# Redesigning a minibinder for an Aeropyrum thioredoxin-like protein

The target, a thioredoxin-like fold domain-containing protein from Aeropyrum: MVEATIYVGIDWRGRLAERVVREAAAILAREYGVPLEVSVVEIPSDSRESESRGLPVLMVDGIVVAEGRVPSIEEVVDGVFKMLEAARGVGPAGFPVFDDGVWDVVEEAIA

The starting minibinder, 69 residues long: SRRAELIALRAFLIIAREESIEAFKAWEKTVKTKMQRKTFKKYEKIFFRDQRHFNKNIAEINRKLAAMQ

A model of the two together, with the target as the first chain:
Amino acid sequence: MVEATIYVGIDWRGRLAERVVREAAAILAREYGVPLEVSVVEIPSDSRESESRGLPVLMVDGIVVAEGRVPSIEEVVDGVFKMLEAARGVGPAGFPVFDDGVWDVVEEAIA
Amino acid sequence: SRRAELIALRAFLIIAREESIEAFKAWEKTVKTKMQRKTFKKYEKIFFRDQRHFNKNIAEINRKLAAMQ
Repeated sequence: MVEATIYVGIDWRGRLAERVVREAAAILAREYGVPLEVSVVEIPSDSRESESRGLPVLMVDGIVVAEGRVPSIEEVVDGVFKMLEAARGVGPAGFPVFDDGVWDVVEEAIA
Repeated sequence: SRRAELIALRAFLIIAREESIEAFKAWEKTVKTKMQRKTFKKYEKIFFRDQRHFNKNIAEINRKLAAMQ
């Protein structure tokens, strides 16, 4: 299960960022059959403090996808698929992806 | 044997190469929205990168097998 965690302040950017992540989760489920668990961590920061602290921050399975700005739906979707590539060797629609580590192992086996 | 290992690895790579082509073509048929098209275009580069690796490594195995007679 892939998890998105969004760290938000108490301001309009934080509210919008949460909405974007939840909409991306709905698209992932509907269009790709990929479940995304969404966790929201609210930090008591006003708009100015949130900006200086680099909020909002979006992480997908611990990898930072966006920080200091509201993520786009595309960025959330891309981040999830990058994690699925890393964890399972597949992209959207189950498309197989061979990362550099796999090719290194293949080349070592040939050598 | 080493020869048998290389033959098996080549067979795996040839099959995986064809499966990647078929998966890519099948996925393209399902792409409808602008966002889906954008995502697909990003993975087109990855598809061709992997195809280059398949072809290079299959050719290298062929060279080694030829040297083994």

Two binder helices lie across a site with three kinds of surface. The target offers an acidic stretch (Glu74, Asp78, Glu85), an extended, greasy segment (Pro92 to Phe98), and a terminal helix with a hydrophobic face (Trp103, Val106, Ile110).

Every structure and outcome here comes from a prediction model, with no assay behind it. Each design adds substitutions to the working design, the best binder so far, and is judged against it.

## Design 1: Arg2Gln, Phe12Trp, Asp50Leu

The binder's Arg2 hydrogen-bonds to the backbone of target Ala109, Ile110 and Ala111, while Phe12 grazes target Phe98. Asp50 hydrogen-bonds to the target's Trp103 and Phe98 backbone.

Predicted affinity is far lower, and the model cannot place the binder reliably. Leucine's side chain makes no hydrogen bonds, so position 50 is a plausible culprit, though the other changes may contribute.

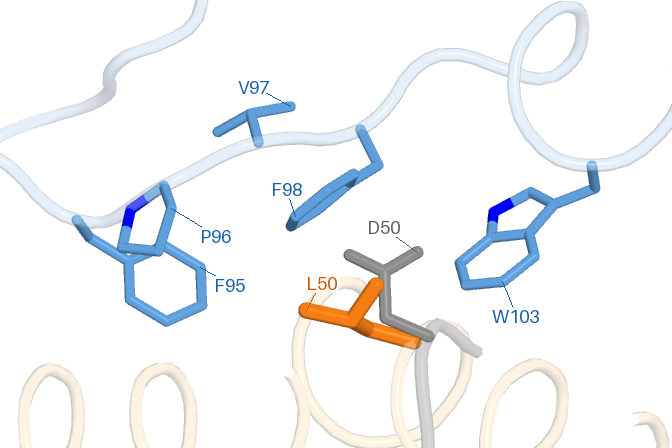
Asp50Leu beside target Phe98 and Trp103, with the old side chain in gray, the new one in orange and target residues in blue. These views use one predicted model apiece and draw its polar contacts as dashes; some don't hold up in repeat predictions, and the text doesn't count them.

## Design 2: Leu13Phe, Phe24Ser

In the binder's first helix, Leu13 rests against target Trp103 and Val106, and Phe24 against target Phe95.

The calculation strongly disfavors this pair and leaves the binding geometry uncertain. Phenylalanine may crowd a space that fits leucine, while serine gives up a broad aromatic surface.

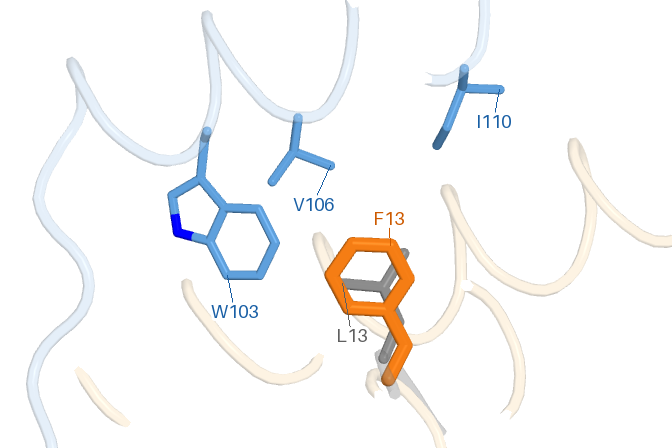
Leu13Phe near target Trp103, Val106 and Ile110.

## Design 3: Leu13Glu, Arg49Met, Lys64Glu

Leu13 faces target Trp103 and Val106, Arg49 hydrogen-bonds to the target's Phe98 backbone, and Lys64 leans on target Ile110.

These substitutions are expected to hurt badly, and no dependable complex emerges. Placing a charge against hydrophobic side chains is probably costly, as is making the binder more negative toward an acidic target.

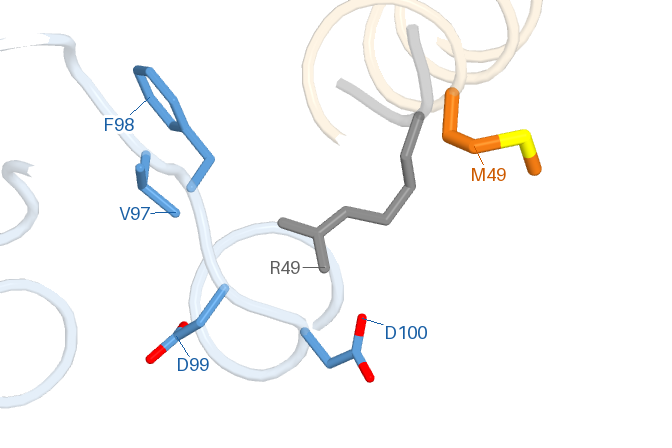
Arg49Met, overlaid on the earlier pose, near target Phe98, Asp99 and Asp100.

## Design 4: Leu6Phe, Leu9Val

Leu6 only brushes target Ala109 and Ile110, whereas Leu9 sits against that isoleucine.

Predicted affinity is essentially unchanged, so the starting sequence remains the working design. Both new side chains contact target Ile110. Binder Lys64 gains a hydrogen bond to its backbone as Arg2 loses one. This corner seems to tolerate some reshuffling of hydrophobic bulk.

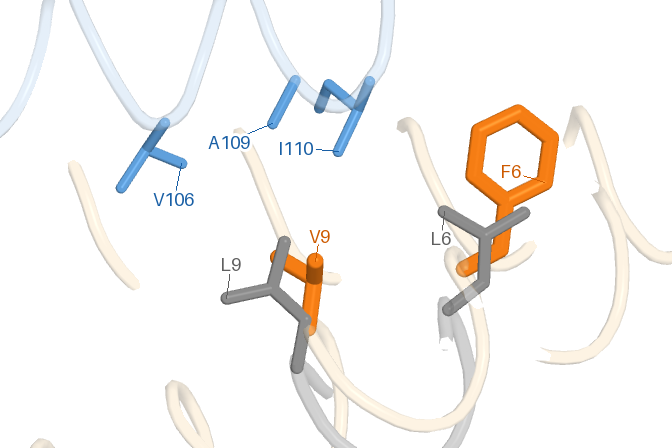
Leu6Phe and Leu9Val beside target Val106, Ala109 and Ile110.

## Design 5: Tyr43Gly, Phe54Tyr, Glu60Tyr

Tyr43 hydrogen-bonds to target Glu85 and nestles among target Pro92, Phe95 and Val97. Phe54 meets target Phe98 and Trp103, and Glu60 touches target Ile110.

The combination is heavily disfavored by the calculation, which finds no trustworthy arrangement. Removing the well-connected Tyr43 side chain is a likely cause, especially as glycine also tends to destabilize helices.

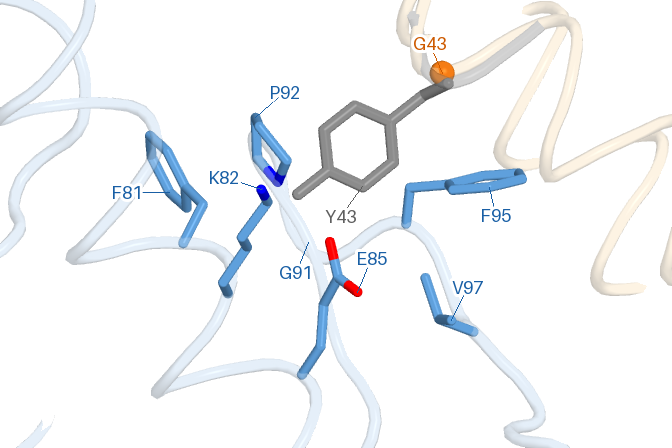
Tyr43Gly, overlaid on the earlier pose, among target Glu85, Pro92, Phe95 and Val97.

## Design 6: Arg2Val, Lys38His, Asp50Tyr

All three original residues make polar contacts: Arg2 with the target's terminal backbone, Lys38 through a salt bridge to target Glu74, and Asp50 with target Phe98 and Trp103.

Predicted affinity falls sharply, and the binder's placement becomes unclear. The replacements are probably unable to reproduce those interactions.

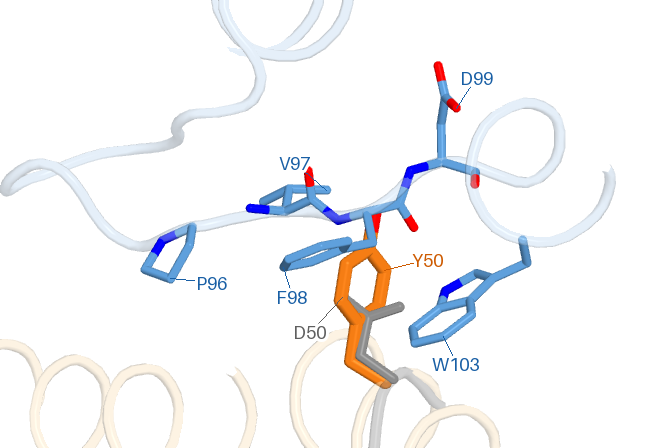
Asp50Tyr, overlaid on the earlier pose, near target Val97, Phe98 and Trp103.

## Design 7: Leu6Lys, Phe24Met

Leu6 lies at the fringe of target Ala109 and Ile110, and Phe24 presses against target Phe95.

This pair is expected to hurt a great deal, with no reliable structure to inspect. Flexible methionine may be a poor substitute for a flat ring, although the new charge at position 6 could also matter.

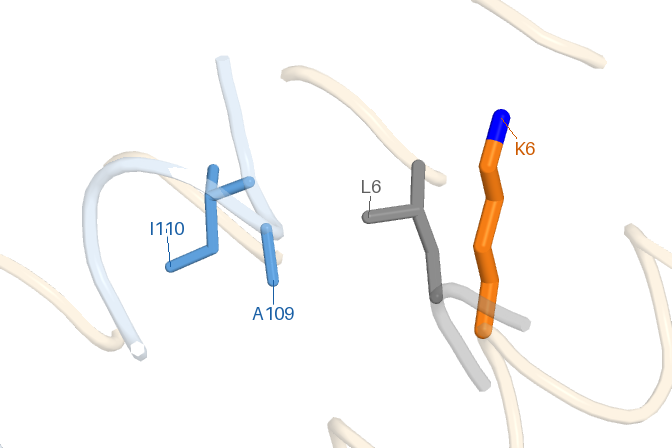
Leu6Lys, overlaid on the earlier pose, beside target Ala109 and Ile110.

## Design 8: Lys38Arg, Phe47Tyr

In the binder's second helix, Lys38 forms a salt bridge with target Glu74, and Phe47 contacts target Phe95.

The calculation favors the pair, and both substitutions enter the working design. Arg38 lies along target Glu74 while bridging to target Asp78, and Tyr47 keeps the contact with target Phe95. Arginine's longer reach and broad charged tip may suit this acidic patch, but its effect cannot be separated from the tyrosine's.

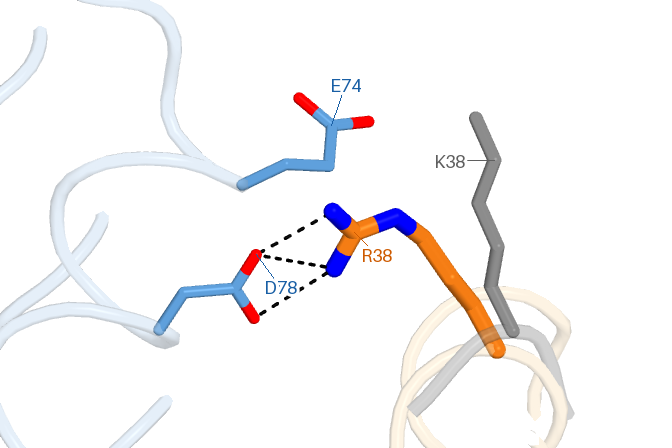
Lys38Arg with target Glu74 and Asp78.

## Design 9: Leu6Asn, Asp50Ser, Phe54Trp

Leu6 skims the target's terminal helix, while Asp50 and Phe54 both engage target Phe98 and Trp103.

Predicted affinity is much lower, and the model settles on no convincing complex. Serine may be too short for aspartate's hydrogen bonds, and tryptophan too bulky for phenylalanine's place.

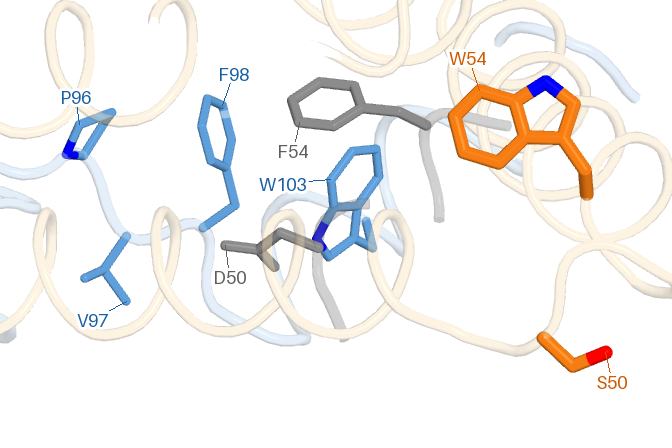
Asp50Ser and Phe54Trp, overlaid on the earlier pose, beside target Phe98 and Trp103.

## Design 10: Arg38Glu, His53Gly

Arg38 spans target Glu74 and Asp78, and His53 rests on target Trp103.

These changes are expected to hurt. Glu38 loses the salt bridge and brings a negative charge close to target Glu74, while Gly53 scarcely reaches the tryptophan. Repulsion and lost packing probably both contribute.

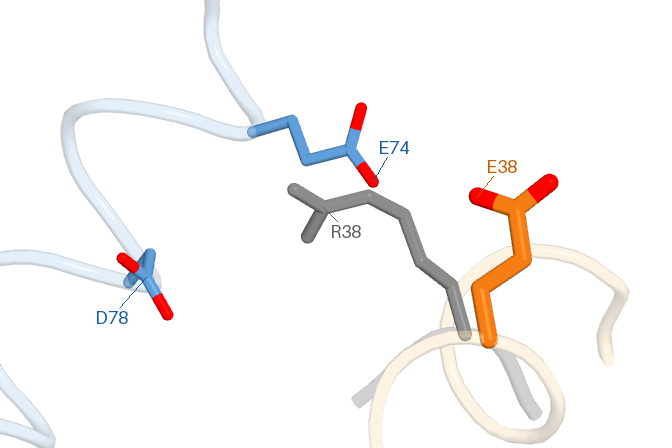
Arg38Glu with target Glu74 and Asp78.

## Design 11: Ala23Gly, Phe24Met

In the working design, Ala23 makes only glancing contact with target Phe95 and Pro96. Its neighbor Phe24 sits against target Phe95.

The result is strongly disfavored by the calculation. Met24 still reaches target Phe95 and Gly23 stays peripheral, but binder Ile46, Tyr47 and Asp50 lose packing against target Val97, Phe95 and Phe98, respectively. Changing the first helix may have disturbed the fit of the second.

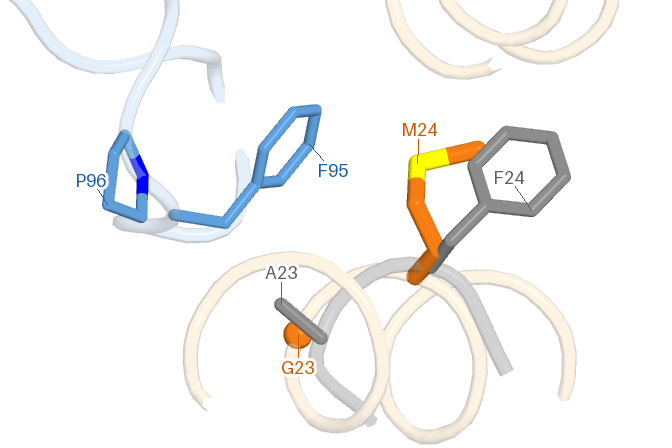
Ala23Gly and Phe24Met beside target Phe95 and Pro96.

## Design 12: Arg2Val, Thr39Gly

Arg2 holds the target's terminal backbone. Thr39 hydrogen-bonds to target Tyr32 and touches target Pro92.

Predicted affinity drops steeply, leaving the binding mode unresolved. Neither replacement can form side-chain hydrogen bonds, so the binder may lose its hold in two separate places.

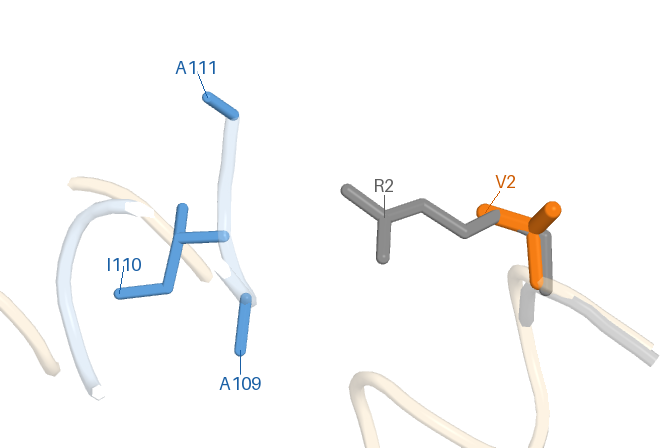
Arg2Val, overlaid on the earlier pose, near target Ala109, Ile110 and Ala111.

## Design 13: Arg2Leu, Tyr47Phe

Arg2 hydrogen-bonds to the end of the target chain. Tyr47, which returns here to its starting identity, contacts target Phe95.

The calculation disfavors this design. Phe47 keeps the aromatic contact, but Leu2 finds no lasting partner. The missing arginine hydrogen bonds are the more visible explanation, though the tyrosine hydroxyl may count too.

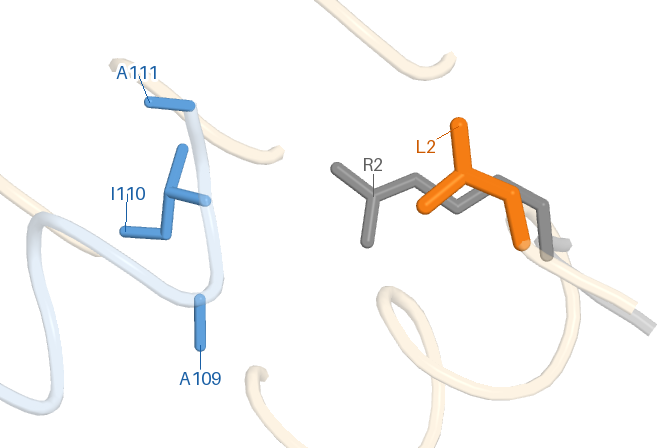
Arg2Leu near target Ala109, Ile110 and Ala111.

## Design 14: Ser20Asn, Ile46Thr, Asp50Glu

Ser20 lightly touches target Phe95 and Pro96, and Ile46 rests on target Val97. Asp50 hydrogen-bonds to the target's Trp103 and Phe98 backbone.

Predicted affinity is higher, and all three substitutions are carried forward. Asn20 now lies against target Phe95, and Thr46 still meets target Val97. Glu50 keeps the backbone hydrogen bond, giving up target Trp103 and gaining target Val97, while binder Arg49 loses its own bond to that backbone. A closer fit along the extended segment may outweigh the losses.

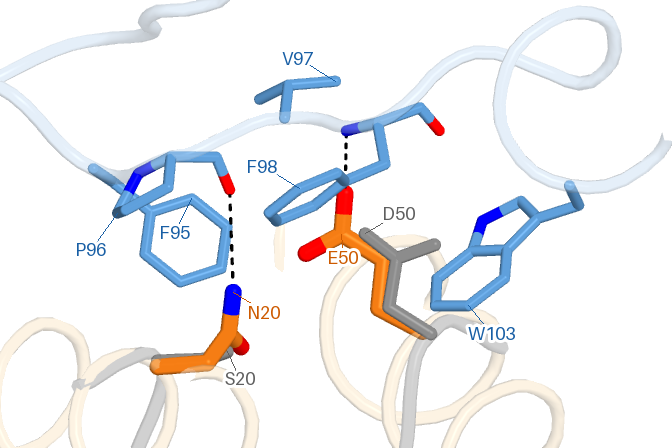
Asp50Glu and Ser20Asn among target Phe95, Val97, Phe98 and Trp103.

## Design 15: Arg38Ile, Glu50Asp

Arg38 touches target Glu74 and pairs with target Asp78. Glu50 lies against target Val97 and Phe98, bonding to the latter's backbone.

Together the substitutions are expected to hurt. Asp50 recovers its earlier contacts, and Ile38 touches target Glu74 but cannot form a salt bridge. The missing positive charge is a likely cause, possibly alongside the shorter acid.

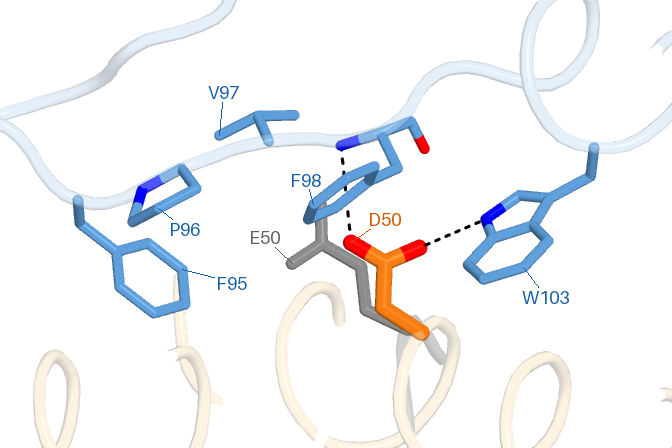
Glu50Asp beside target Val97, Phe98 and Trp103.

## Design 16: Phe12Lys, Trp27Tyr

Phe12 has no persistent contact with the target, while Trp27 covers target Pro92, Ala93 and Phe95.

This pair is favored by the calculation and joins the working design. Tyr27 covers the same residues, and Lys12 also lacks a steady partner. Elsewhere, binder Leu9, Ala23 and Met35 gain packing, while Asn20, Thr39 and Glu50 lose some. These contacts do not clearly explain the improvement.

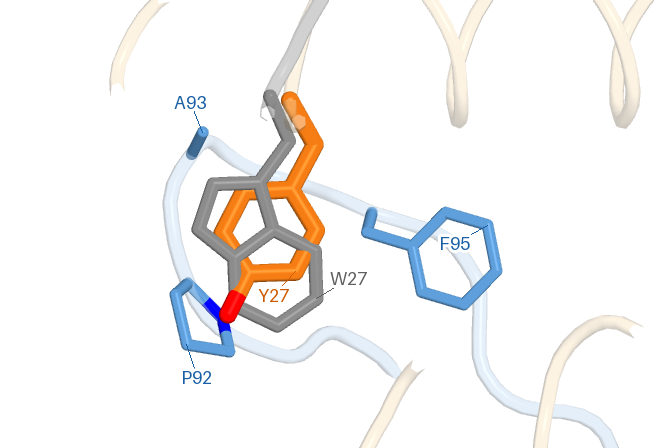
Trp27Tyr against target Pro92, Ala93 and Phe95.

## Design 17: Arg2Ala, Tyr27Phe, Phe54His

Arg2 bonds to the target's terminal backbone, Tyr27 lies over target Pro92, Ala93 and Phe95, and Phe54 meets target Phe98 and Trp103.

Predicted affinity is far lower, with no credible bound structure. Alanine loses arginine's hydrogen bonds, and histidine puts a more polar ring in a hydrophobic cluster. Either could be responsible, so this says little about the hydroxyl at position 27.

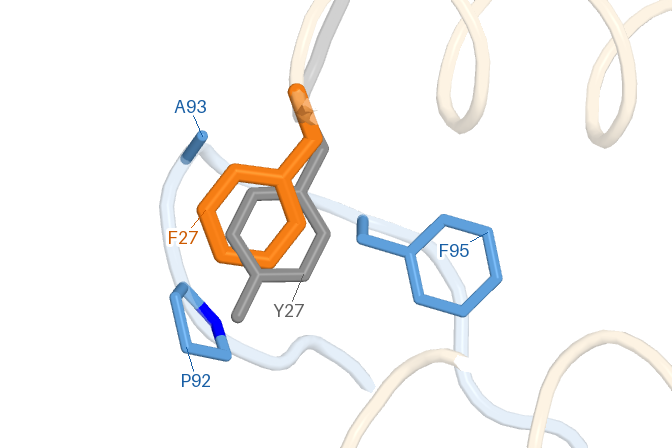
Tyr27Phe, overlaid on the earlier pose, beside target Pro92, Ala93 and Phe95.

## Design 18: Thr39Ile, Glu60Lys

Thr39 both touches and hydrogen-bonds to target Tyr32. Glu60 rests on target Ile110.

The pair is expected to hurt severely, and the model is unsure where the binder sits. Isoleucine lacks threonine's hydroxyl, which may account for part of the loss. Glu60's contact offers no obvious reason for a charge reversal to matter.

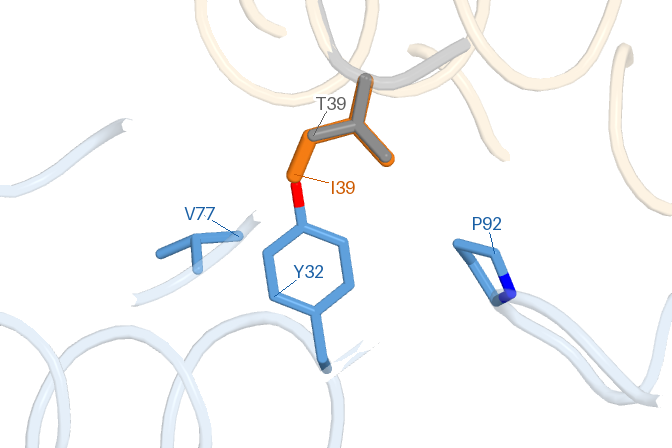
Thr39Ile, overlaid on the earlier pose, near target Tyr32, Val77 and Pro92.

## Design 19: Thr39Ile, Glu50Asp

Both original residues make hydrogen bonds, Thr39 to target Tyr32 and Glu50 to the target's Phe98 backbone.

Predicted affinity is lower. Ile39 contacts target Val77 instead, and binder Met35 also loses its hold on target Tyr32. Asp50 bonds to target Trp103 rather than the backbone. The new hydrophobic contact apparently does not repay the lost polar ones.

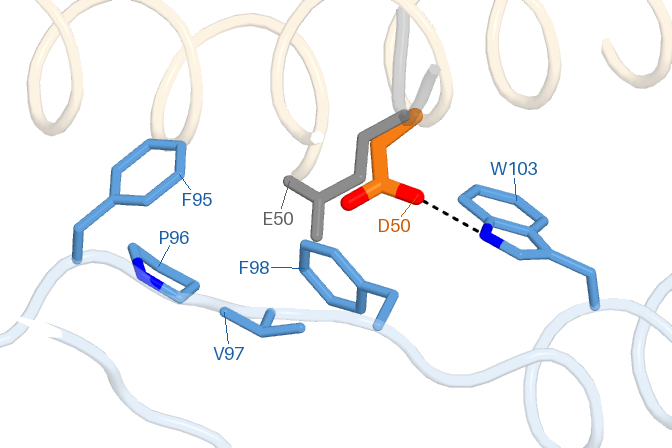
Glu50Asp near target Val97, Phe98 and Trp103.

## The final design

Design 16 is the best overall, with predicted affinity far higher than at the start. It carries Phe12Lys, Ser20Asn, Trp27Tyr, Lys38Arg, Ile46Thr, Phe47Tyr and Asp50Glu, and its interface is modelled with confidence.

Its sequence: SRRAELIALRAKLIIAREENIEAFKAYEKTVKTKMQRRTFKKYEKTYFREQRHFNKNIAEINRKLAAMQ

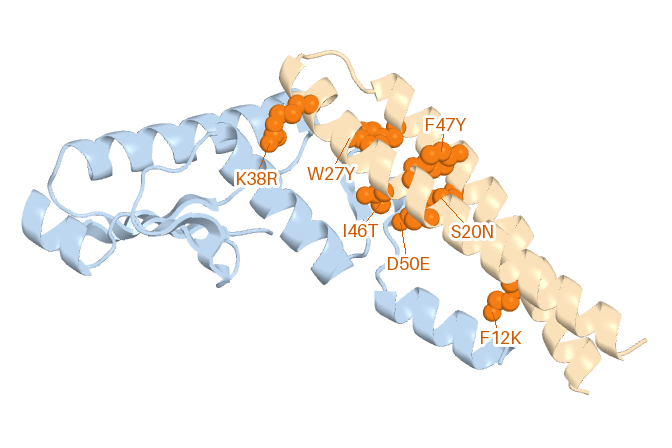
The final complex, with the target in pale blue, the binder in pale orange and side chains that differ from the start as orange spheres.

## What this target wants from a binder

Because substitutions always come in groups, preferences at single positions are inferences.

At the hydrophobic center, the predictions favor aromatic binder residues: Phe24, Tyr27, Tyr43 and Tyr47 around target Phe95, and Phe54 against target Phe98 and Trp103. Leu13 and a hydrophobic residue at position 9 suit the target's terminal helix. Extra bulk is not always needed, since tyrosine at 27 and threonine at 46 replace larger residues in favored designs.

Around that center, the predictions favor specific polar partners. Binder Arg2 bonds to the target's terminal backbone, Arg38 and Lys42 face target Asp78, and Thr39 offers a hydroxyl to target Tyr32. Position 50 does best with an acid that reaches the target's Phe98 backbone, probably glutamate over aspartate.

The predictions argue against removing Arg2, the positive charge at 38, the hydroxyl at 39 or the acid at 50, and against putting glycine in the interface helices. Even similar-looking replacements for Phe24 or Phe54 deserve caution, as every design that alters either is strongly disfavored.